# Side-chain replacements in a nanobody designed against RraB

The target was the ribonuclease E inhibitor RraB from the PVC group.

Target sequence: MAGNADRYTRRVNNDLPNDADGDAIRRLINDGADLARPMRIDFHIAAPNERSAETIAQAATHLGYHARTYKDSDDAWTTQCSTRTLLTYQTVIAIQAELHALAEPHDGYIDGWGSFGNHQAD

Starting nanobody, numbered sequentially along the chain: EVQLVESGGGLVQPGGSLRLSCVGSGRTYSIAITGWYRQAPGQEPEFLARILANGSTNYADSVKGRFTISRDLAKSTVYLQMDYLKPEDTAVYYCNAFDLASLKYAWGQGTQVTVSS

The two are predicted to dock like this:
Amino acid sequence: MAGNADRYTRRVNNDLPNDADGDAIRRLINDGADLARPMRIDFHIAAPNERSAETIAQAATHLGYHARTYKDSDDAWTTQCSTRTLLTYQTVIAIQAELHALAEPHDGYIDGWGSFGNHQAD
Amino acid sequence: EVQLVESGGGLVQPGGSLRLSCVGSGRTYSIAITGWYRQAPGQEPEFLARILANGSTNYADSVKGRFTISRDLAKSTVYLQMDYLKPEDTAVYYCNAFDLASLKYAWGQGTQVTVSS
């Protein structure tokens, strides 16, 4: 029988915007995510080079994110910033805006987010 | 523009408690993320705690279990309850906020906390 967490997740699903962020949350719900419980969310920042990626990562760490850098395909650099929180549309919009503002002085930009969800933590 | 003012710092003995306040003024309805940080002389600033608009909190491992962030939206105030204080907690404590309307940070001027017998 569905509990309060299941009702909350269904209500959020019905109210999500029809955009890329809303679609990502719908996909997590369809994969069994419980939006009433926290999950790790990974945000990706595109950076023009290693120095910019590392500078952004240090700034994000100072704000409380777990940050790491890596070179993806064909020499593009990414700073990945992770946090554990309740997943809401407003939260991913707010964090993306914050990380973009952090990245912009270093020629970086926010380039999406994802999560593995929390369905296994039941 | 959002302005932030910290208060509640002071001198306290080891093992004691303090509650810091961060009072916002101006256009506070668009603050999405508020945090507490500290800086001791000669050190880089250290993240302590954050609270998001949805009420979710995150803590640095160094203070988890001793510090609690909370808020009173009606008063536009975010608090940091600090328990079991240690001499290592001596620092200037700052709050900041990220404002979605301006896409800028606001920082307070800081409040001194000194833990000493």

All structures and binding effects described here were predicted, not measured.

## Step 1: Ser56Ile + Phe98Trp

Relative to the starting design, predicted binding deteriorated sharply with Ser56Ile + Phe98Trp. The binder's Ser56, in CDR2, had hydrogen-bonded to target Thr85 and the Leu86 backbone, while its Phe98, in CDR3, had rested on the target's helical Ala97, Glu98 and Ala101. No reliable complex emerged, perhaps because isoleucine lacks a hydroxyl or tryptophan needs more room.

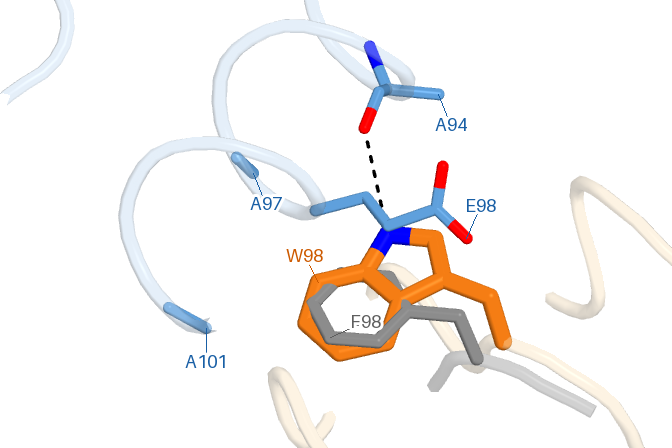
Phe98Trp, with the old side chain gray, the new one orange, and target Ala94, Ala97, Glu98 and Ala101 blue. Each close-up shows one of several predicted models, with close polar atoms joined by dashes; the text counts only contacts that most of the models share.

## Step 2: Phe98Tyr + Tyr105Met

The computed verdict on Phe98Tyr + Tyr105Met was a severely impaired binder. In CDR3, Tyr105 had lain against target Leu63 and Glu98, hydrogen-bonding to the latter. Methionine cannot donate that bond, but the variant's placement was too uncertain to reveal a cause.

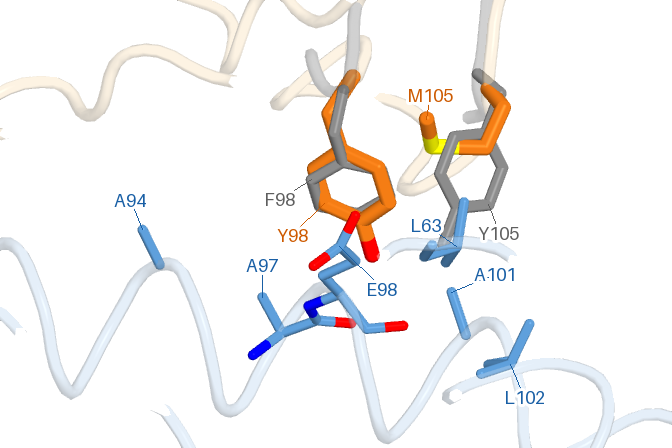
Phe98Tyr + Tyr105Met laid onto the parent's pose, near target Leu63, Glu98 and Ala101.

## Step 3: Arg50Trp + Leu52Thr

Following Arg50Trp + Leu52Thr, the nanobody was predicted to bind far more weakly. Its CDR2 Arg50 had touched target Leu63, hydrogen-bonded to Tyr65 and formed a salt bridge with Glu98, while its Leu52 had covered target Thr85. Losing both charge and aliphatic surface may explain why no dependable pose appeared.

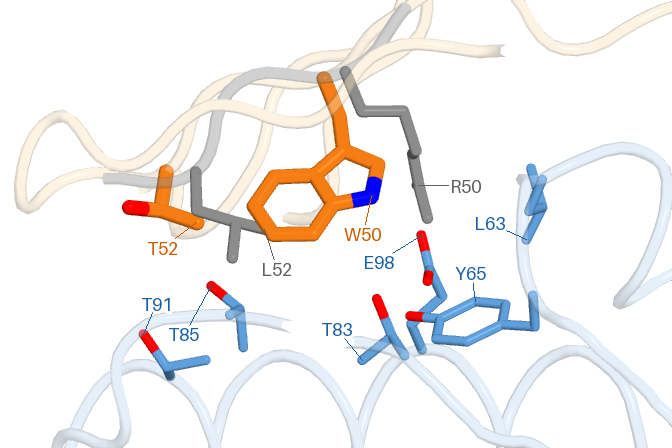
Arg50Trp + Leu52Thr beside target Leu63, Tyr65, Thr85 and Glu98.

## Step 4: Phe98Asp + Tyr105Asn

Given Phe98Asp + Tyr105Asn, greatly diminished binding was expected. Two binder rings that had pressed against target Glu98 became short polar groups, one sharing its negative charge. Lost packing and repulsion were plausible causes, although the new contacts remained unresolved.

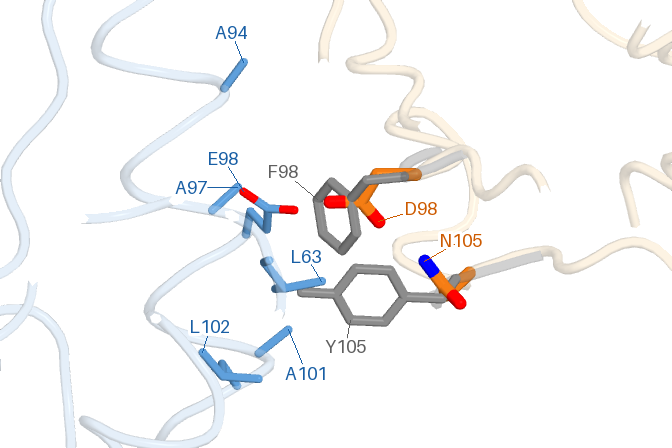
Phe98Asp + Tyr105Asn overlaid on the parent's pose, near target Leu63, Ala97 and Glu98.

## Step 5: Asn54Ser + Phe98Leu

The modelled effect of Asn54Ser + Phe98Leu on affinity was strongly detrimental. In CDR2, Asn54 had hydrogen-bonded to target Thr91 and the Leu86 backbone. Serine may have been too short to bridge them, but the pose was uncertain and neither replacement could be blamed alone.

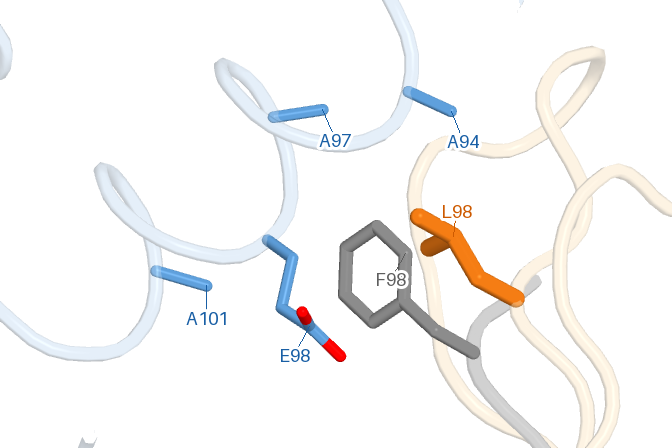
Phe98Leu facing target Ala94, Ala97, Glu98 and Ala101.

## Step 6: Leu52Phe + Ser56Lys

Here Leu52Phe + Ser56Lys was examined, and predicted binding was much diminished. Both original binder residues had contacted target Thr85. A long, charged lysine would struggle to reproduce serine's close hydrogen bonds, though no trustworthy structure was available to confirm this.

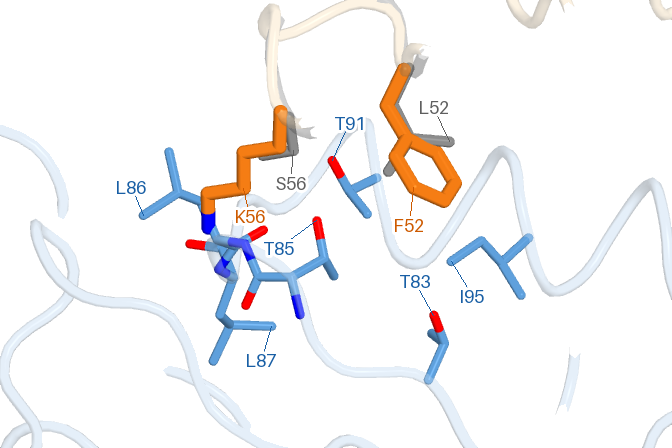
Leu52Phe + Ser56Lys superimposed on the parent's pose, near target Thr85, Leu86 and Thr91.

## Step 7: Ser56Asn + Leu103Val

With Ser56Asn + Leu103Val, computed binding deteriorated steeply relative to the parent, still the starting design. The variant could not be placed reliably. Since CDR3 Leu103 had only grazed target Ala97 and Ala101, disturbing the hydrogen bonds of binder Ser56 seemed the likelier cause.

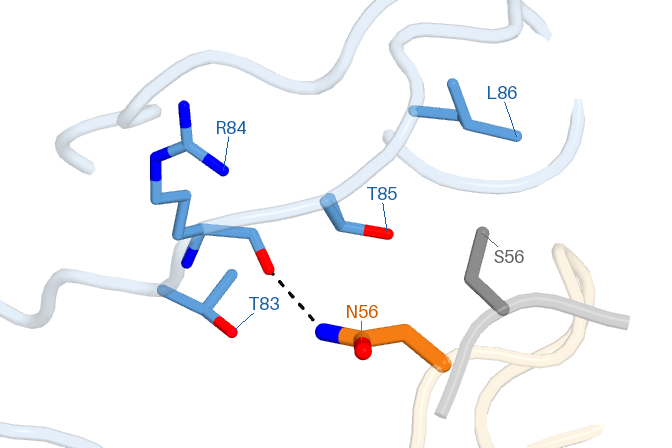
Ser56Asn beside target Thr83, Arg84, Thr85 and Leu86.

## Step 8: Asn54Asp + Tyr105Ile

The predicted verdict on Asn54Asp + Tyr105Ile was an improved binder. Its Asp54 kept the hydrogen bond to target Thr91 and exchanged the Leu86 backbone for Thr88; a carboxylate is a good acceptor for threonine hydroxyls. Binder Ile105 stayed against target Leu63 but gave up Glu98, and the binder's Phe98 and Leu100 lost some packing. The new polar pairing may have outweighed these losses. Both replacements were carried forward.

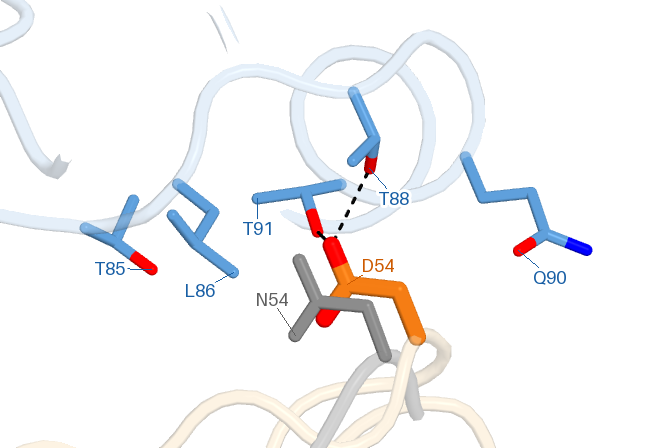
Asn54Asp among target Leu86, Thr88, Gln90 and Thr91.

## Step 9: Asp54Asn + Phe98Met

After Asp54Asn + Phe98Met, the nanobody was expected to bind much more weakly than its new parent. The pair removed the carboxylate bridging target Thr88 and Thr91 and put a flexible chain where a ring had met target Ala97 and Glu98. Either change might explain the lack of a convincing complex.

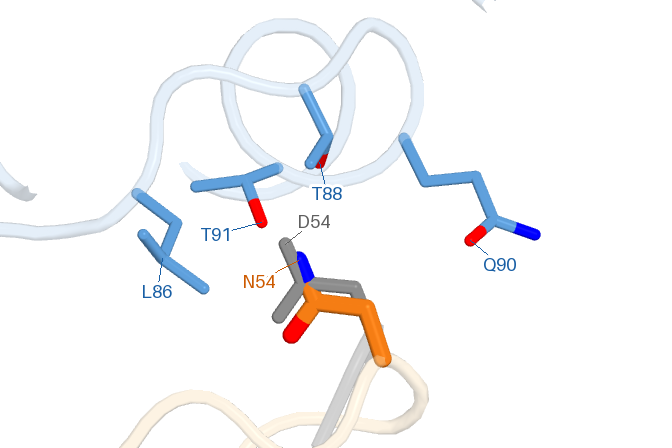
Asp54Asn laid onto the parent's pose, near target Thr88 and Thr91.

## Step 10: Leu103Phe + Ile105Leu

Given Leu103Phe + Ile105Leu, expected binding was essentially unaltered. Binder Phe103 reached target Ala97, and binder Leu105 preserved the contact with target Leu63. Elsewhere, the binder's Arg50 traded target Tyr65 and Glu98 for Thr83, and its Glu44 gained a hydrogen bond to target His62. Gains and losses apparently balanced, and the parent was retained.

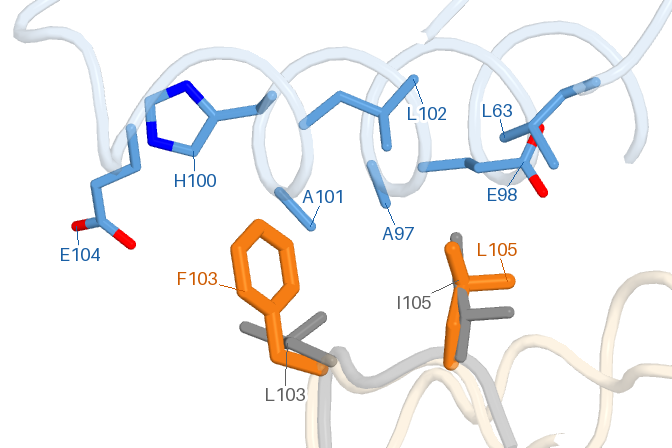
Leu103Phe + Ile105Leu beside target Leu63, Ala97 and Ala101.

## Step 11: Arg50Pro + Phe98Val

The effect of Arg50Pro + Phe98Val on predicted affinity was highly detrimental. Proline cannot reproduce arginine's bonds to target Tyr65 and Glu98 and may distort the binder's backbone, while valine has less reach toward the target helix. Without a credible pose, these explanations remained inferences.

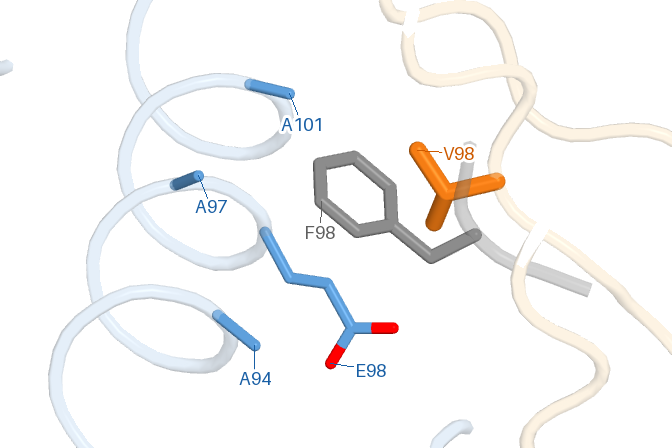
Phe98Val overlaid on the parent's pose, facing target Ala97 and Glu98.

## Step 12: Phe98Leu + Leu103Arg

When Phe98Leu + Leu103Arg was examined, modelled binding was enhanced. Binder Leu98 packed against target Ala94 as well as Ala97 and Glu98, suggesting a good fit to this alanine-rich helix, whereas binder Arg103 merely brushed target Ala101. Framework Glu44 and Pro45 engaged target His62.

The gain came although the binder's Arg50 lost its salt bridge and its Tyr37 and Ser56 each lost a hydrogen bond. Both replacements entered the parent. Phe98Leu had fared badly in step 5, so its companions evidently mattered.

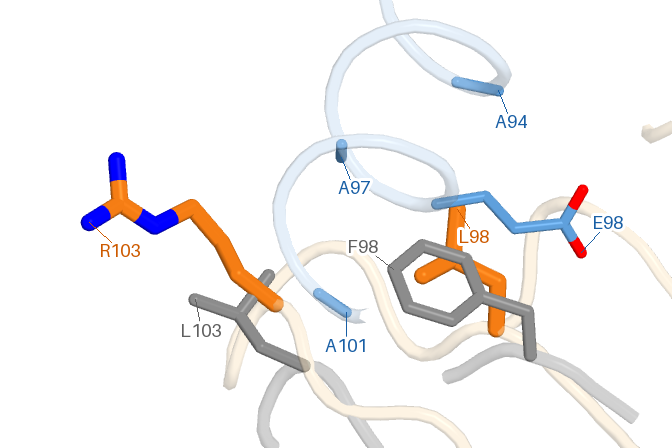
Phe98Leu + Leu103Arg along target Ala94, Ala97, Glu98 and Ala101.

## Step 13: Asp54Glu + Ile105Gly

Relative to that parent, predicted binding deteriorated greatly with Asp54Glu + Ile105Gly. Binder Ile105 had by now settled against target Glu98, Ala101 and Leu102, packing that glycine cannot supply. Glutamate's extra carbon may also have carried its charge past target Thr88 and Thr91, although the arrangement was left unresolved.

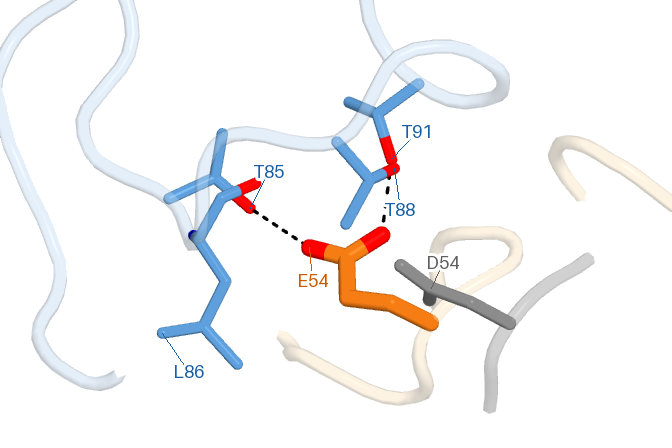
Asp54Glu beside target Thr85, Leu86, Thr88 and Thr91.

## Step 14: Thr34Asn + Leu98Phe

The computed verdict on Thr34Asn + Leu98Phe was a roughly equivalent binder. Position 34, in CDR1, made no steady target contact in either form. The restored Phe98 lacked leucine's contact with target Ala94, but the binder's Tyr37 and Arg50 gained hydrogen bonds to the target backbone. This cautioned against crediting leucine alone for step 12, and the parent stayed.

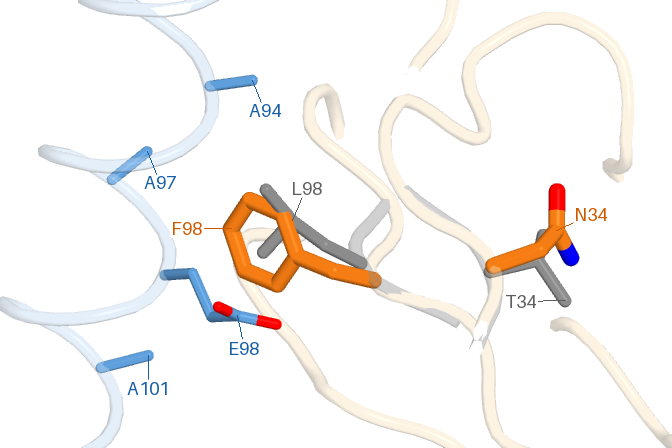
Thr34Asn + Leu98Phe shown with target Ala94, Ala97 and Glu98.

## Step 15: Ser56Met + Leu98His

Following Ser56Met + Leu98His, the nanobody was predicted to bind far more weakly. Its Ser56 had only skimmed target Thr85 and Leu86 in this parent, whereas its Leu98 had sat on the target helix. Polar histidine may suit those alanines poorly, or methionine may have crowded the interface; no reliable pose settled the question.

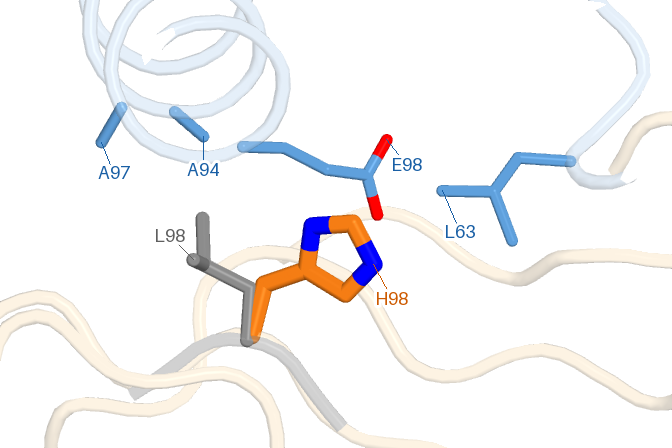
Leu98His superimposed on the parent's pose, near target Ala94, Ala97 and Glu98.

## Step 16: Asn58Trp + Leu98Tyr

With Asn58Trp + Leu98Tyr, sharply diminished binding was expected. In CDR2, Trp58 exchanged a hydrogen bond to target Thr85 for packing against Tyr65 and Ile95. Binder Tyr98 hydrogen-bonded to the target's Ala97 backbone but left Ala94. The binder's Arg50 regained its salt bridge, while bonds to target His62 and Thr83 disappeared. These mixed changes did not explain so large a decline.

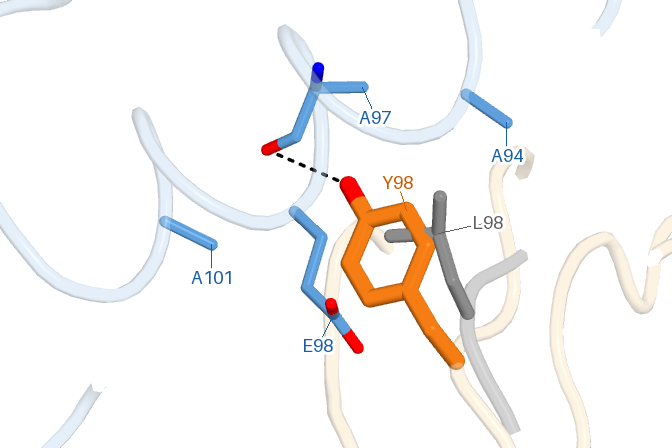
Leu98Tyr facing target Ala94, Ala97, Glu98 and Ala101.

## Step 17: Leu52Phe + Leu100Glu

The predicted effect of Leu52Phe + Leu100Glu on affinity was beneficial. Binder Leu52 had scarcely reached target Thr85 and Thr91, but the larger Phe52 lay across target Thr91, Ala94 and Ile95, plausibly filling a gap. In CDR3, Glu100 gave up leucine's contact with target Ile93 and found no steady partner.

The ring seemed the likelier contributor, though it was never tested alone, which shifted suspicion for step 6 toward Ser56Lys. Both replacements were kept.

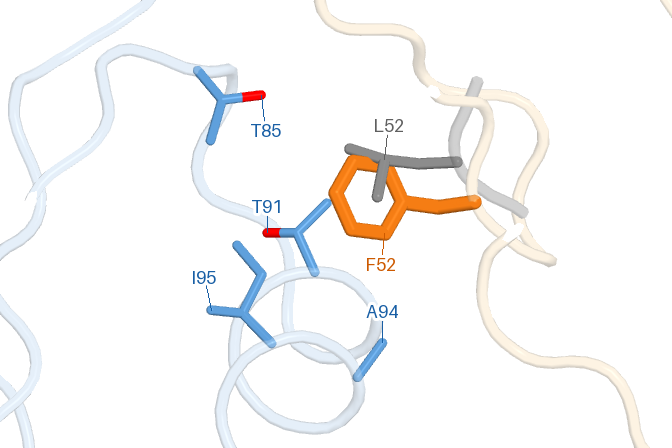
Leu52Phe beside target Thr85, Thr91, Ala94 and Ile95.

## Step 18: Ile33Arg + Phe52His

Here Ile33Arg + Phe52His was examined, and computed binding was greatly diminished. In CDR1, Ile33 had packed against target Ala94 and Glu98, on the same helix as binder Phe52. Making both side chains polar probably spoiled this hydrophobic patch, though the variant's position was uncertain.

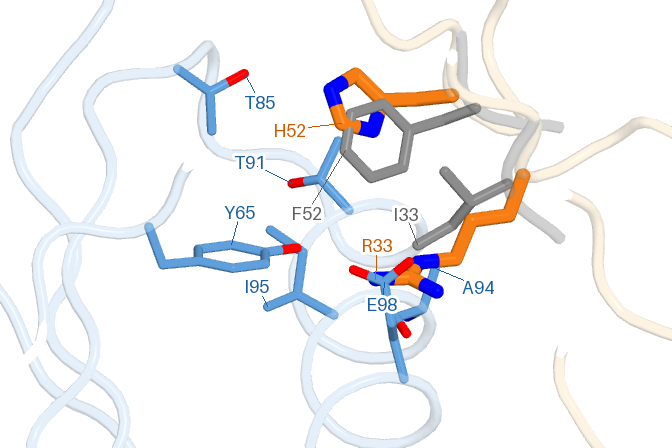
Ile33Arg + Phe52His laid onto the parent's pose, near target Thr91, Ala94, Ile95 and Glu98.

## The resulting design and what RraB wants from a binder

The best design came from step 17 and was predicted to bind far better than the start, with a confidently modelled interface. It carried Leu52Phe + Asn54Asp + Phe98Leu + Leu100Glu + Leu103Arg + Tyr105Ile.

Final sequence: EVQLVESGGGLVQPGGSLRLSCVGSGRTYSIAITGWYRQAPGQEPEFLARIFADGSTNYADSVKGRFTISRDLAKSTVYLQMDYLKPEDTAVYYCNALDEASRKIAWGQGTQVTVSS

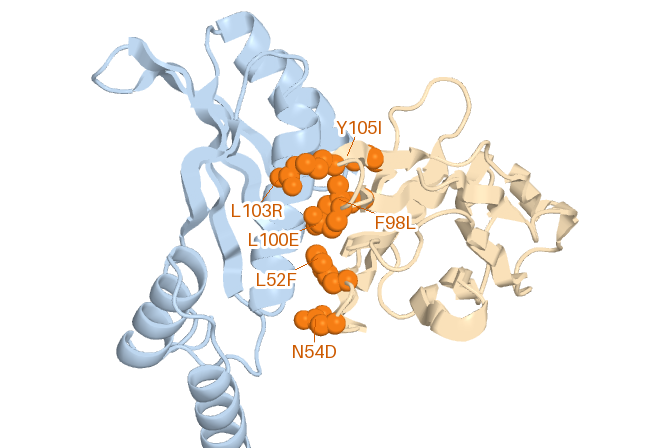
The final complex, with the target pale blue, the binder pale orange and side chains differing from the start as orange spheres.

The predictions favored hydrophobic cover for the target's helical face from Thr91 to Leu102, supplied by the binder's Ile33, Phe52, leucine or phenylalanine at 98, and isoleucine or possibly leucine at 105. They also favored a short acceptor, aspartate, at binder position 54 beside target Thr88. Around target His62 to Tyr65, the binder retained Arg50 and framework Tyr37, Glu44, Pro45, Phe47 and Trp107, while its Asn58 bonded to the target's Arg84 backbone. A salt bridge to target Glu98 appeared dispensable, and charge was tolerated at the binder's peripheral positions 100 and 103.

The predictions disfavored binders with polar residues at 33, 52 or 98, tryptophan, methionine or valine at 98, glycine at 105, or replacements of Arg50, Ser56 or Asn58. Because every replacement came paired with another, these preferences remained inferences from combinations.